The starting design is a 76-residue minibinder directed at a pyrin domain-containing protein from Oreochromis. All structures and binding effects described here are predicted by computation, and none has been measured in the laboratory.

Target sequence: KMTTPKEILLETLEHLGHDDFEKFKWHLKNNGSVEGLPAIPESKLENAERTDIVDLMFHTYCINTFEVTKNLLGSINRNDLLENLNNIIPEPKAFCWQHSHYHASLRQHH

Starting binder sequence: SLRAEVERLLRRAFDIFLETPLVNPYEHYQKLKRLQRLAKGDVEEARREAERFLEEMKRIKREVEAEEAAEEAAAQ

Co-folded model of the target and the binder:
């Protein structure tokens, strides 16, 4: 069945329970997920629904949105969702380390 | 600046990508990310390729819309 990439992101966030979704928002606010990209202010996150988060992320991160999402899913220990999203929208390999990148890539930059 | 123009082209292509119902978005996403990386180096080539990619995304969206219209007509 055909879905849009925007719908794929929303569905991914909808698989997060309440606690995981709050953790996801916490990481967006405190942004250690991808060096060099901005954090989203708490005032925009505080009462945001999942659809609001999708819109905020696309406006803030644009082309980088899926990479940020994957990093955050790893940070909250939802590697099942990270792997699923990566199977649908994989990041380009930067040699031969692409699949292991999502577990460790931010640690290498820090 | 030329980098800003490339960024705008890629944002336009990304917006079309986001809203296009695709069976397999893999190749289009990969191309977009590679062009983003190319723009950090060879910005003039990135501009040319971004323009081609934007036109490709526009064509794909039109083809998807035409396919959906044909399916709707056939169901009647």
């Amino acid at each position: 069945k055909m879905t849009t990439p925007k719908e794929i992101l929303l569905e991914t966030l909808e698989h997060l329970g309440h606690d995981d979704f709050e953790k996801f928002k916490w990481h967006l606010k405190n942004n250690g997920s991808v060096e060099g990209l901005p954090a989203i202010p708490e005032s925009k996150l505080e009462n945001a629904e999942r659809t609001d988060i999708v819109d905020l992320m696309f406006h803030t991160y644009c082309i980088n949105t899926f990479e940020v999402t994957k990093n955050l899913l790893g940070s909250i220990n939802r590697n099942d969702l990270l792997e699923n999203l990566n199977n649908i929208i994989p990041e380009p390999k930067a040699f031969c380390w692409q699949h292991s990148h999502y577990h460790a890539s931010l640690r290498q930059h820090h | 600046s030329l980098r800003a123009e490339v960024e705008r082209l890629l944002r336009r292509a990304f917006d079309i990508f986001l809203e296009t119902p695709l069976v397999n978005p893999y190749e289009h996403y990969q191309k977009l990310k590679r062009l983003q990386r190319l723009a950090k180096g060879d910005v003039e080539e990135a501009r040319r390729e971004a323009e081609r990619f934007l036109e490709e995304m526009k064509r794909i969206k039109r083809e998807v819309e035409a396919e959906e219209a044909a399916e709707e007509a056939a169901a009647q």

The binder meets the target with its first two helices and the loop between them. On helix 1, F14 packs against target F58, C62, I63 and F66, while F17, L18 and E19 engage the region around target P5 and K6. Loop residues P21 and V23 rest on target M2. On helix 2, P25, Y26, Y29 and Q30 follow the target segment from I88 to P92, and L32, K33 and Q36 lie around target I63, N64 and E67.

Each variant makes one change to the parent sequence, meaning the best design so far, and is compared with it.

## Variant 1: V23T

The V23T variant is predicted to keep about the same affinity. In the binder's loop, V23 packs on target M2, whereas the similarly shaped but more polar threonine only grazes it. This suggests that the contact contributes little. The parent sequence retains V23.

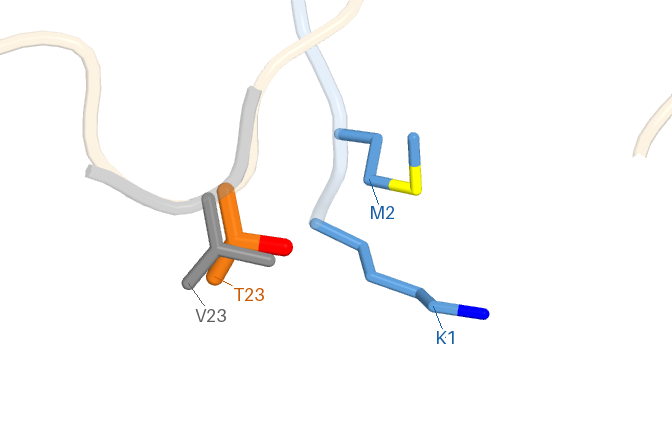
Binder change V23T beside target K1 and M2, with the old side chain in gray, the new one in orange and target residues in blue. Here and below, any dashes link polar atoms that lie close in one sampled model; the text counts only contacts that most of the models share.

## Variant 2: Q30Y

The computed change in binding for Q30Y is an increase. On helix 2, Q30 hydrogen-bonds to the backbone of target P90 and packs on P92. Tyrosine keeps the packing and gives up the hydrogen bond. Binder Y29 also loses contact with target P90, and binder K33 loses its hydrogen bond to target N64. Tyrosine rings often stack well on proline, which may contribute, although the contacts alone do not explain the gain. Q30Y is carried forward.

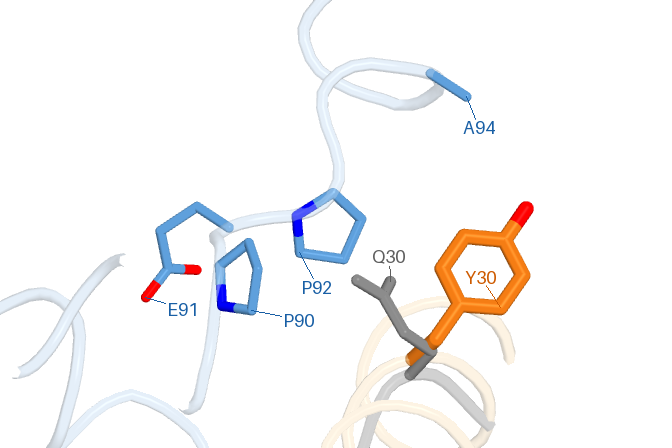
Binder change Q30Y with target P90, E91, P92 and A94.

## Variant 3: R11G

Under R11G, the interface is predicted to become much weaker. In the parent sequence, R11 on helix 1 hydrogen-bonds to the backbone of target H59 and packs on C62. Glycine has no side chain to do either. Binder L18 also loses its backbone hydrogen bond to target K6, and binder Y29 no longer packs on target E91, although helix 2 picks up some contacts elsewhere. The arginine probably anchors this part of helix 1, and R11 stays.

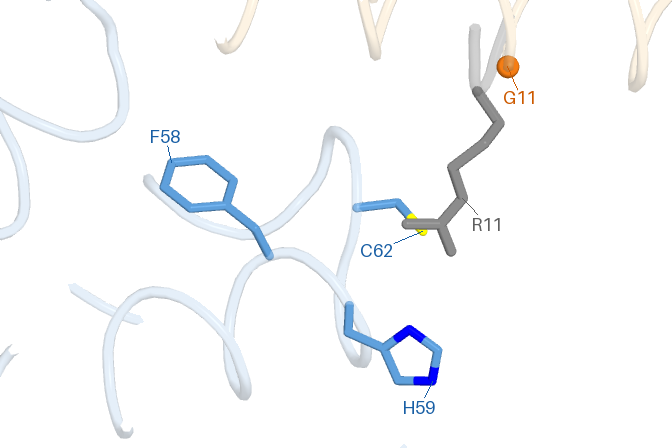
Binder change R11G with target F58, H59 and C62.

## Variant 4: R11K

When R11K is put into the binder, predicted affinity falls sharply. Lysine preserves the positive charge but holds no lasting contact with the target, and the backbone bond between binder L18 and target K6 again disappears. Charge alone therefore seems insufficient. Arginine's longer reach and flat guanidinium group probably let it bond to the H59 backbone while lying against C62. The change is discarded.

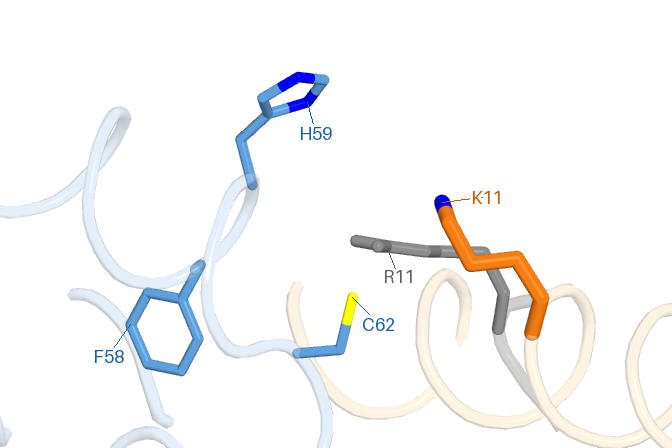
Binder change R11K with target F58, H59 and C62.

## Variant 5: E19D

For E19D, the prediction is better binding. Both acids form a salt bridge with target K6 from helix 1. The differences appear on helix 2, where Y26 gains packing on target I89 and K33 gains a salt bridge with target E91. The shorter aspartate may hold K6 with less flexibility and let the binder settle differently. E19D joins Q30Y in the parent sequence.

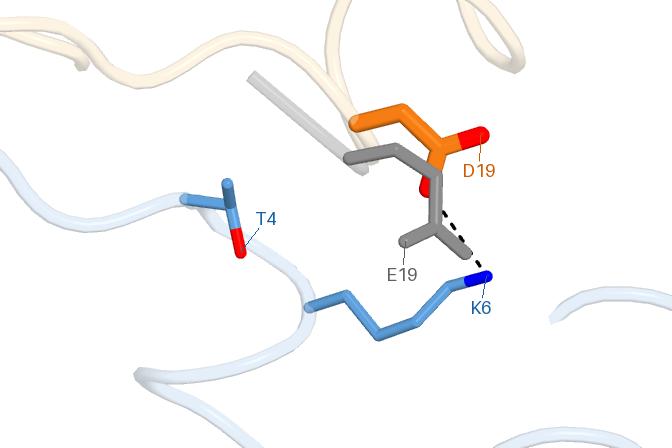
Binder change E19D with target T4 and K6.

## Variant 6: Y30R

The Y30R variant is expected to hold roughly the affinity of the parent sequence. In that sequence, Y30 now packs on target F95 as well as P92. Arginine only brushes P92, and binder Y26 loses its packing on target I89. The contacts do not show why these losses are tolerated, but a ring is apparently not required here. Y30 is kept.

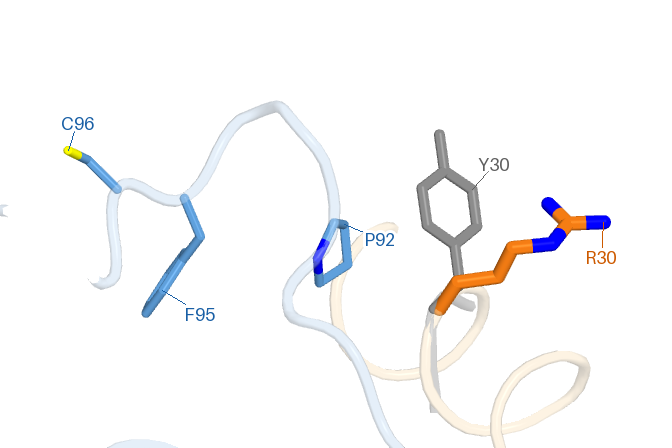
Binder change Y30R with target P92, F95 and C96.

## Variant 7: Y30H

With Y30H, the computed binding decreases. Histidine packs on target P92 and, like the original glutamine, hydrogen-bonds to the P90 backbone, but it misses F95. The contacts of binder Y26 with target I89 and of binder K33 with target E91 are lost too. Since arginine also misses F95 and displaces Y26, the better suspects are the bond to P90 and the broken K33 salt bridge. The parent sequence is unchanged.

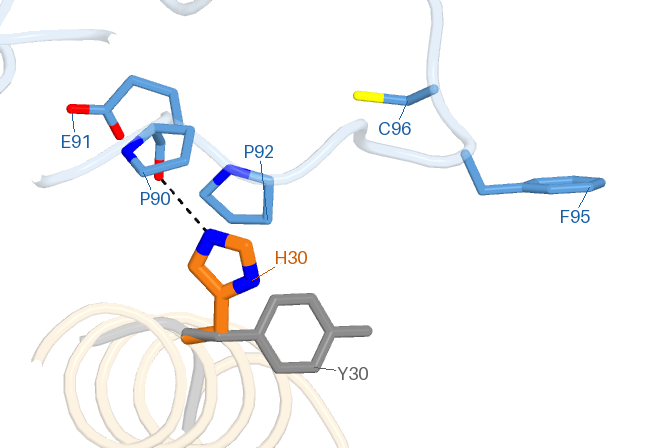
Binder change Y30H with target P90, E91, P92, F95 and C96.

## Variant 8: F17W

Under F17W, the modelled interface becomes far weaker. F17 on helix 1 packs on target P5. Tryptophan keeps that contact and extends to F66 and I89, while binder K33 loses its salt bridge with target E91. Because binder Y29 already packs on F66 and I89, the larger ring may crowd an occupied space, so that extra contact brings a poorer fit. F17 stays.

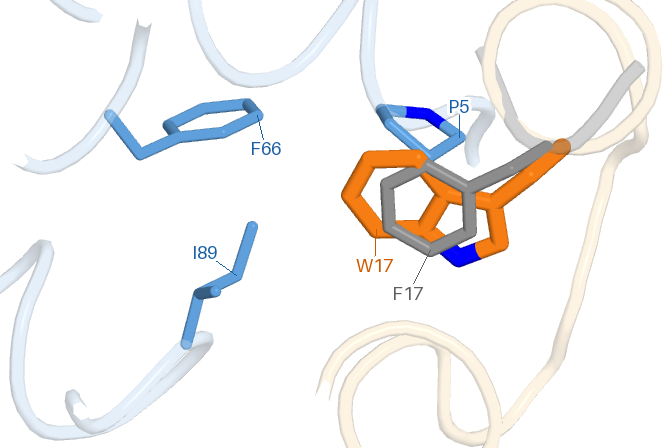
Binder change F17W with target P5, F66 and I89.

## Variant 9: F14L

Putting F14L into the binder lowers predicted affinity steeply. F14 on helix 1 lies against target F58, C62, I63 and F66, whereas leucine reaches only C62 and I63. Helix 2 also adjusts: Y26 leaves target I89, Q36 loses its hydrogen bond to target N64, and Y29 and K33 gain contacts with I63 and N64, respectively. The branched side chain may seat the binder poorly in this sequence, though the lost packing need not be the cause. The change is not adopted.

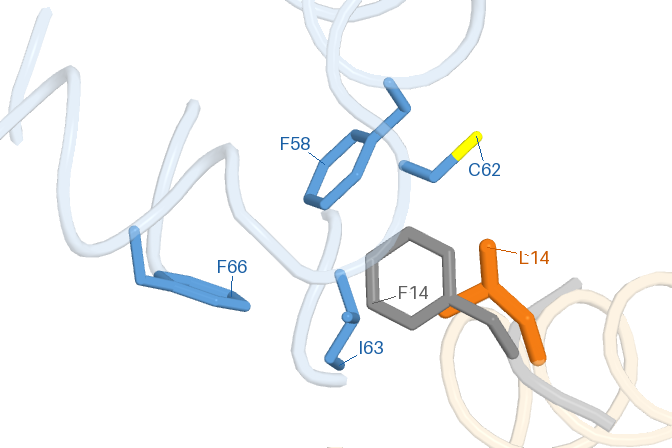
Binder change F14L with target F58, C62, I63 and F66.

## Variant 10: L38I

For L38I, the prediction is little difference in binding. Neither leucine nor isoleucine at this helix 2 position makes steady contact with the target. Binder R11 gains packing on target H59, with no evident benefit. The result is consistent with a conservative swap outside the interface, and L38 remains.

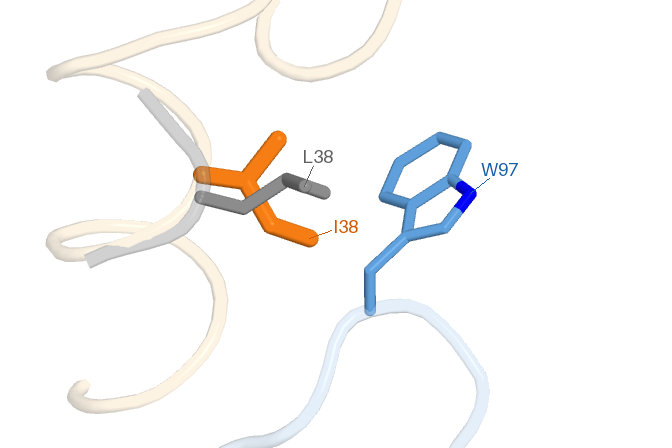
Binder change L38I with target W97.

## Variant 11: Y29Q

The Y29Q variant is predicted to lose much of its affinity. Y29 on helix 2 packs on target F66, I89 and E91 and hydrogen-bonds to E91, so it supplies both a broad ring and a polar partner. With glutamine, the complex cannot be modelled reliably, and its contacts are unknown. A plausible reading is that a flexible amide cannot replace the ring on this hydrophobic patch. Y29 is retained.

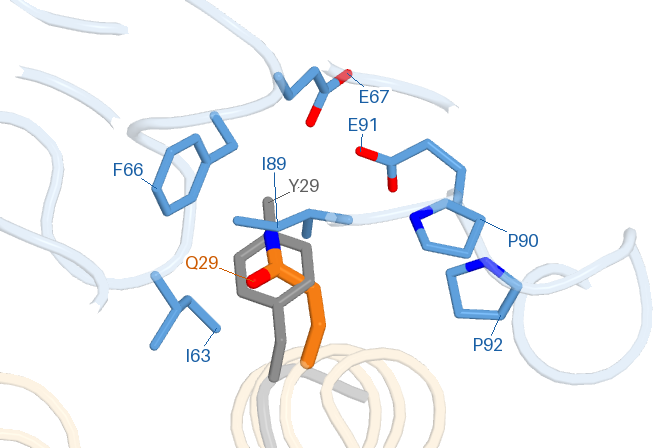
Binder change Y29Q with target I63, F66, E67, I89, P90, E91 and P92.

## Variant 12: R11K

The computed change in binding for R11K, now made alongside D19, is a large decrease. Lysine again fails to replace the arginine's hydrogen bond to the target H59 backbone or its packing on C62. This time the accompanying loss is the salt bridge between binder K33 and target E91. The side effects differ while the outcome repeats, which points to the arginine's own contacts as the cause. R11 stays.

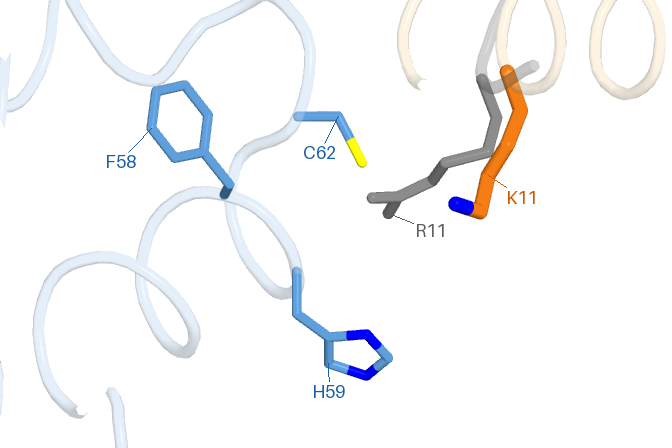
Binder change R11K with target F58, H59 and C62.

## Variant 13: Y30W

Under Y30W, the interface is expected to weaken. Tryptophan hydrogen-bonds to the target P90 backbone and packs on P90, E91 and P92, leaving F95. As with histidine, binder Y26 loses target I89 and binder K33 loses its salt bridge to target E91. Glutamine, histidine and tryptophan all bond to P90 and all fare worse than tyrosine, while arginine does neither. That bond may therefore accompany a less favorable arrangement of this loop. Y30 is kept.

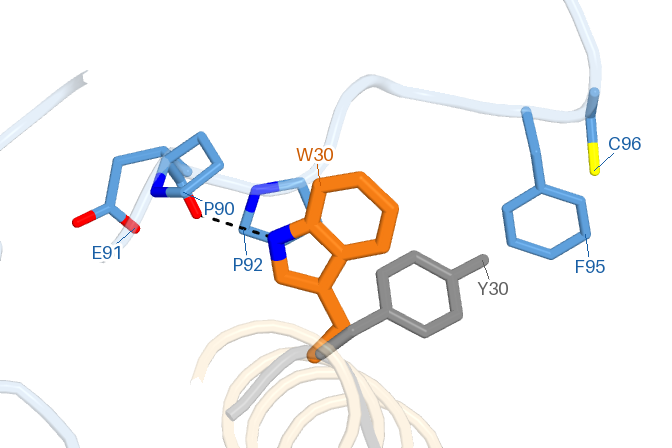
Binder change Y30W with target P90, E91, P92, F95 and C96.

## Variant 14: L18A

When L18A enters the binder, predicted affinity rises. Alanine preserves the leucine's packing on target K6 and F58 and its backbone hydrogen bond with K6. In addition, binder D19 now packs on K6, and binder P25 packs on target I8. The smaller side chain probably lets the end of helix 1 sit closer to the target, and alanine also suits a helix well. L18A is carried forward.

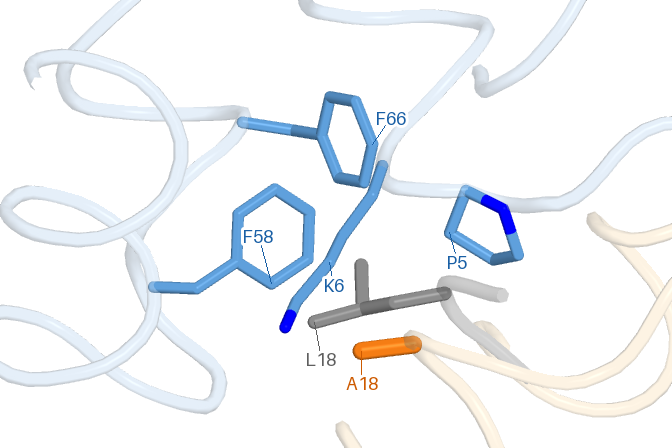
Binder change L18A with target P5, K6, F58 and F66.

## Variant 15: F14W

For F14W, the prediction is about equal binding. In the parent sequence, F14 now packs on target F58, C62 and I63. Tryptophan keeps these contacts, adds T65 and F66, and hydrogen-bonds to the F58 backbone. The site evidently has room for the larger ring, but the added contacts bring no clear gain. F14 stays.

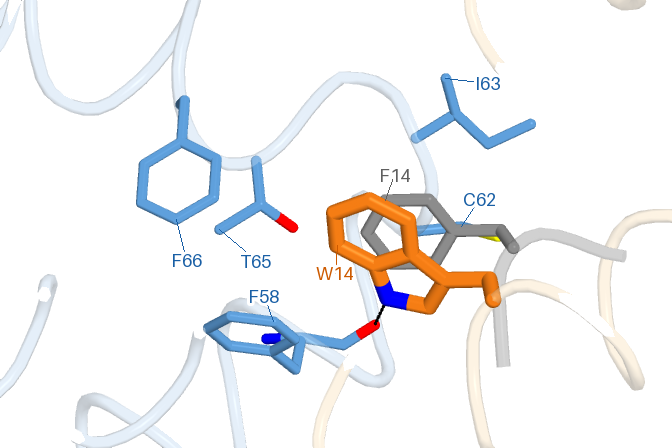
Binder change F14W with target F58, C62, I63, T65 and F66.

## Variant 16: F14A

The F14A variant is predicted to keep roughly the same affinity. Alanine leaves target F58 and only skims C62 and I63. Binder Y26 loses target P92, and the salt bridge from binder K33 to target E91 breaks, so that bridge appears dispensable here.

The contacts do not explain why alanine is tolerated when leucine is so costly. Leucine was tested with L18 present, and alanine and tryptophan with A18, so either side-chain shape or this neighbor could matter. The parent sequence retains F14.

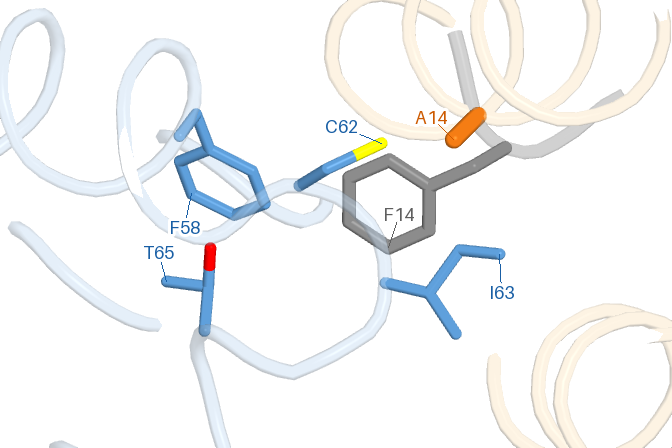
Binder change F14A with target F58, C62, I63 and T65.

## The final design and the target's preferences

The best design overall is variant 14, which combines Q30Y, E19D and L18A. It is predicted to bind far better than the starting design, and its interface is modelled with confidence.

Final binder sequence: SLRAEVERLLRRAFDIFADTPLVNPYEHYYKLKRLQRLAKGDVEEARREAERFLEEMKRIKREVEAEEAAEEAAAQ

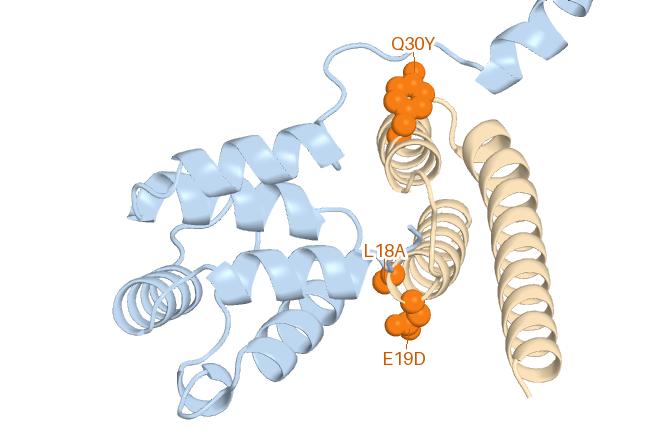
The whole final complex, with the target in pale blue, the binder in pale orange and the side chains that differ from the start as orange spheres.

The predictions favor a binder anchored by arginine at position 11, against target H59 and C62, and by tyrosine at position 29, against target F66, I89 and E91. Near target P5 and K6, they favor compact side chains: phenylalanine over tryptophan at 17, alanine over leucine at 18, and aspartate over glutamate at 19. At position 30, they favor tyrosine on target P92 and F95, with arginine about equal. Position 14 accepts phenylalanine, tryptophan or alanine when A18 is present, and positions 23 and 38 tolerate the conservative changes tried.

The predictions argue against glycine or lysine at 11, tryptophan at 17, glutamine at 29, and glutamine, histidine or tryptophan at 30, as well as leucine at 14, at least beside L18. They give no support to adding bulk simply to gain contacts, since tryptophan reaches more of the target at each position tried yet never improves predicted binding.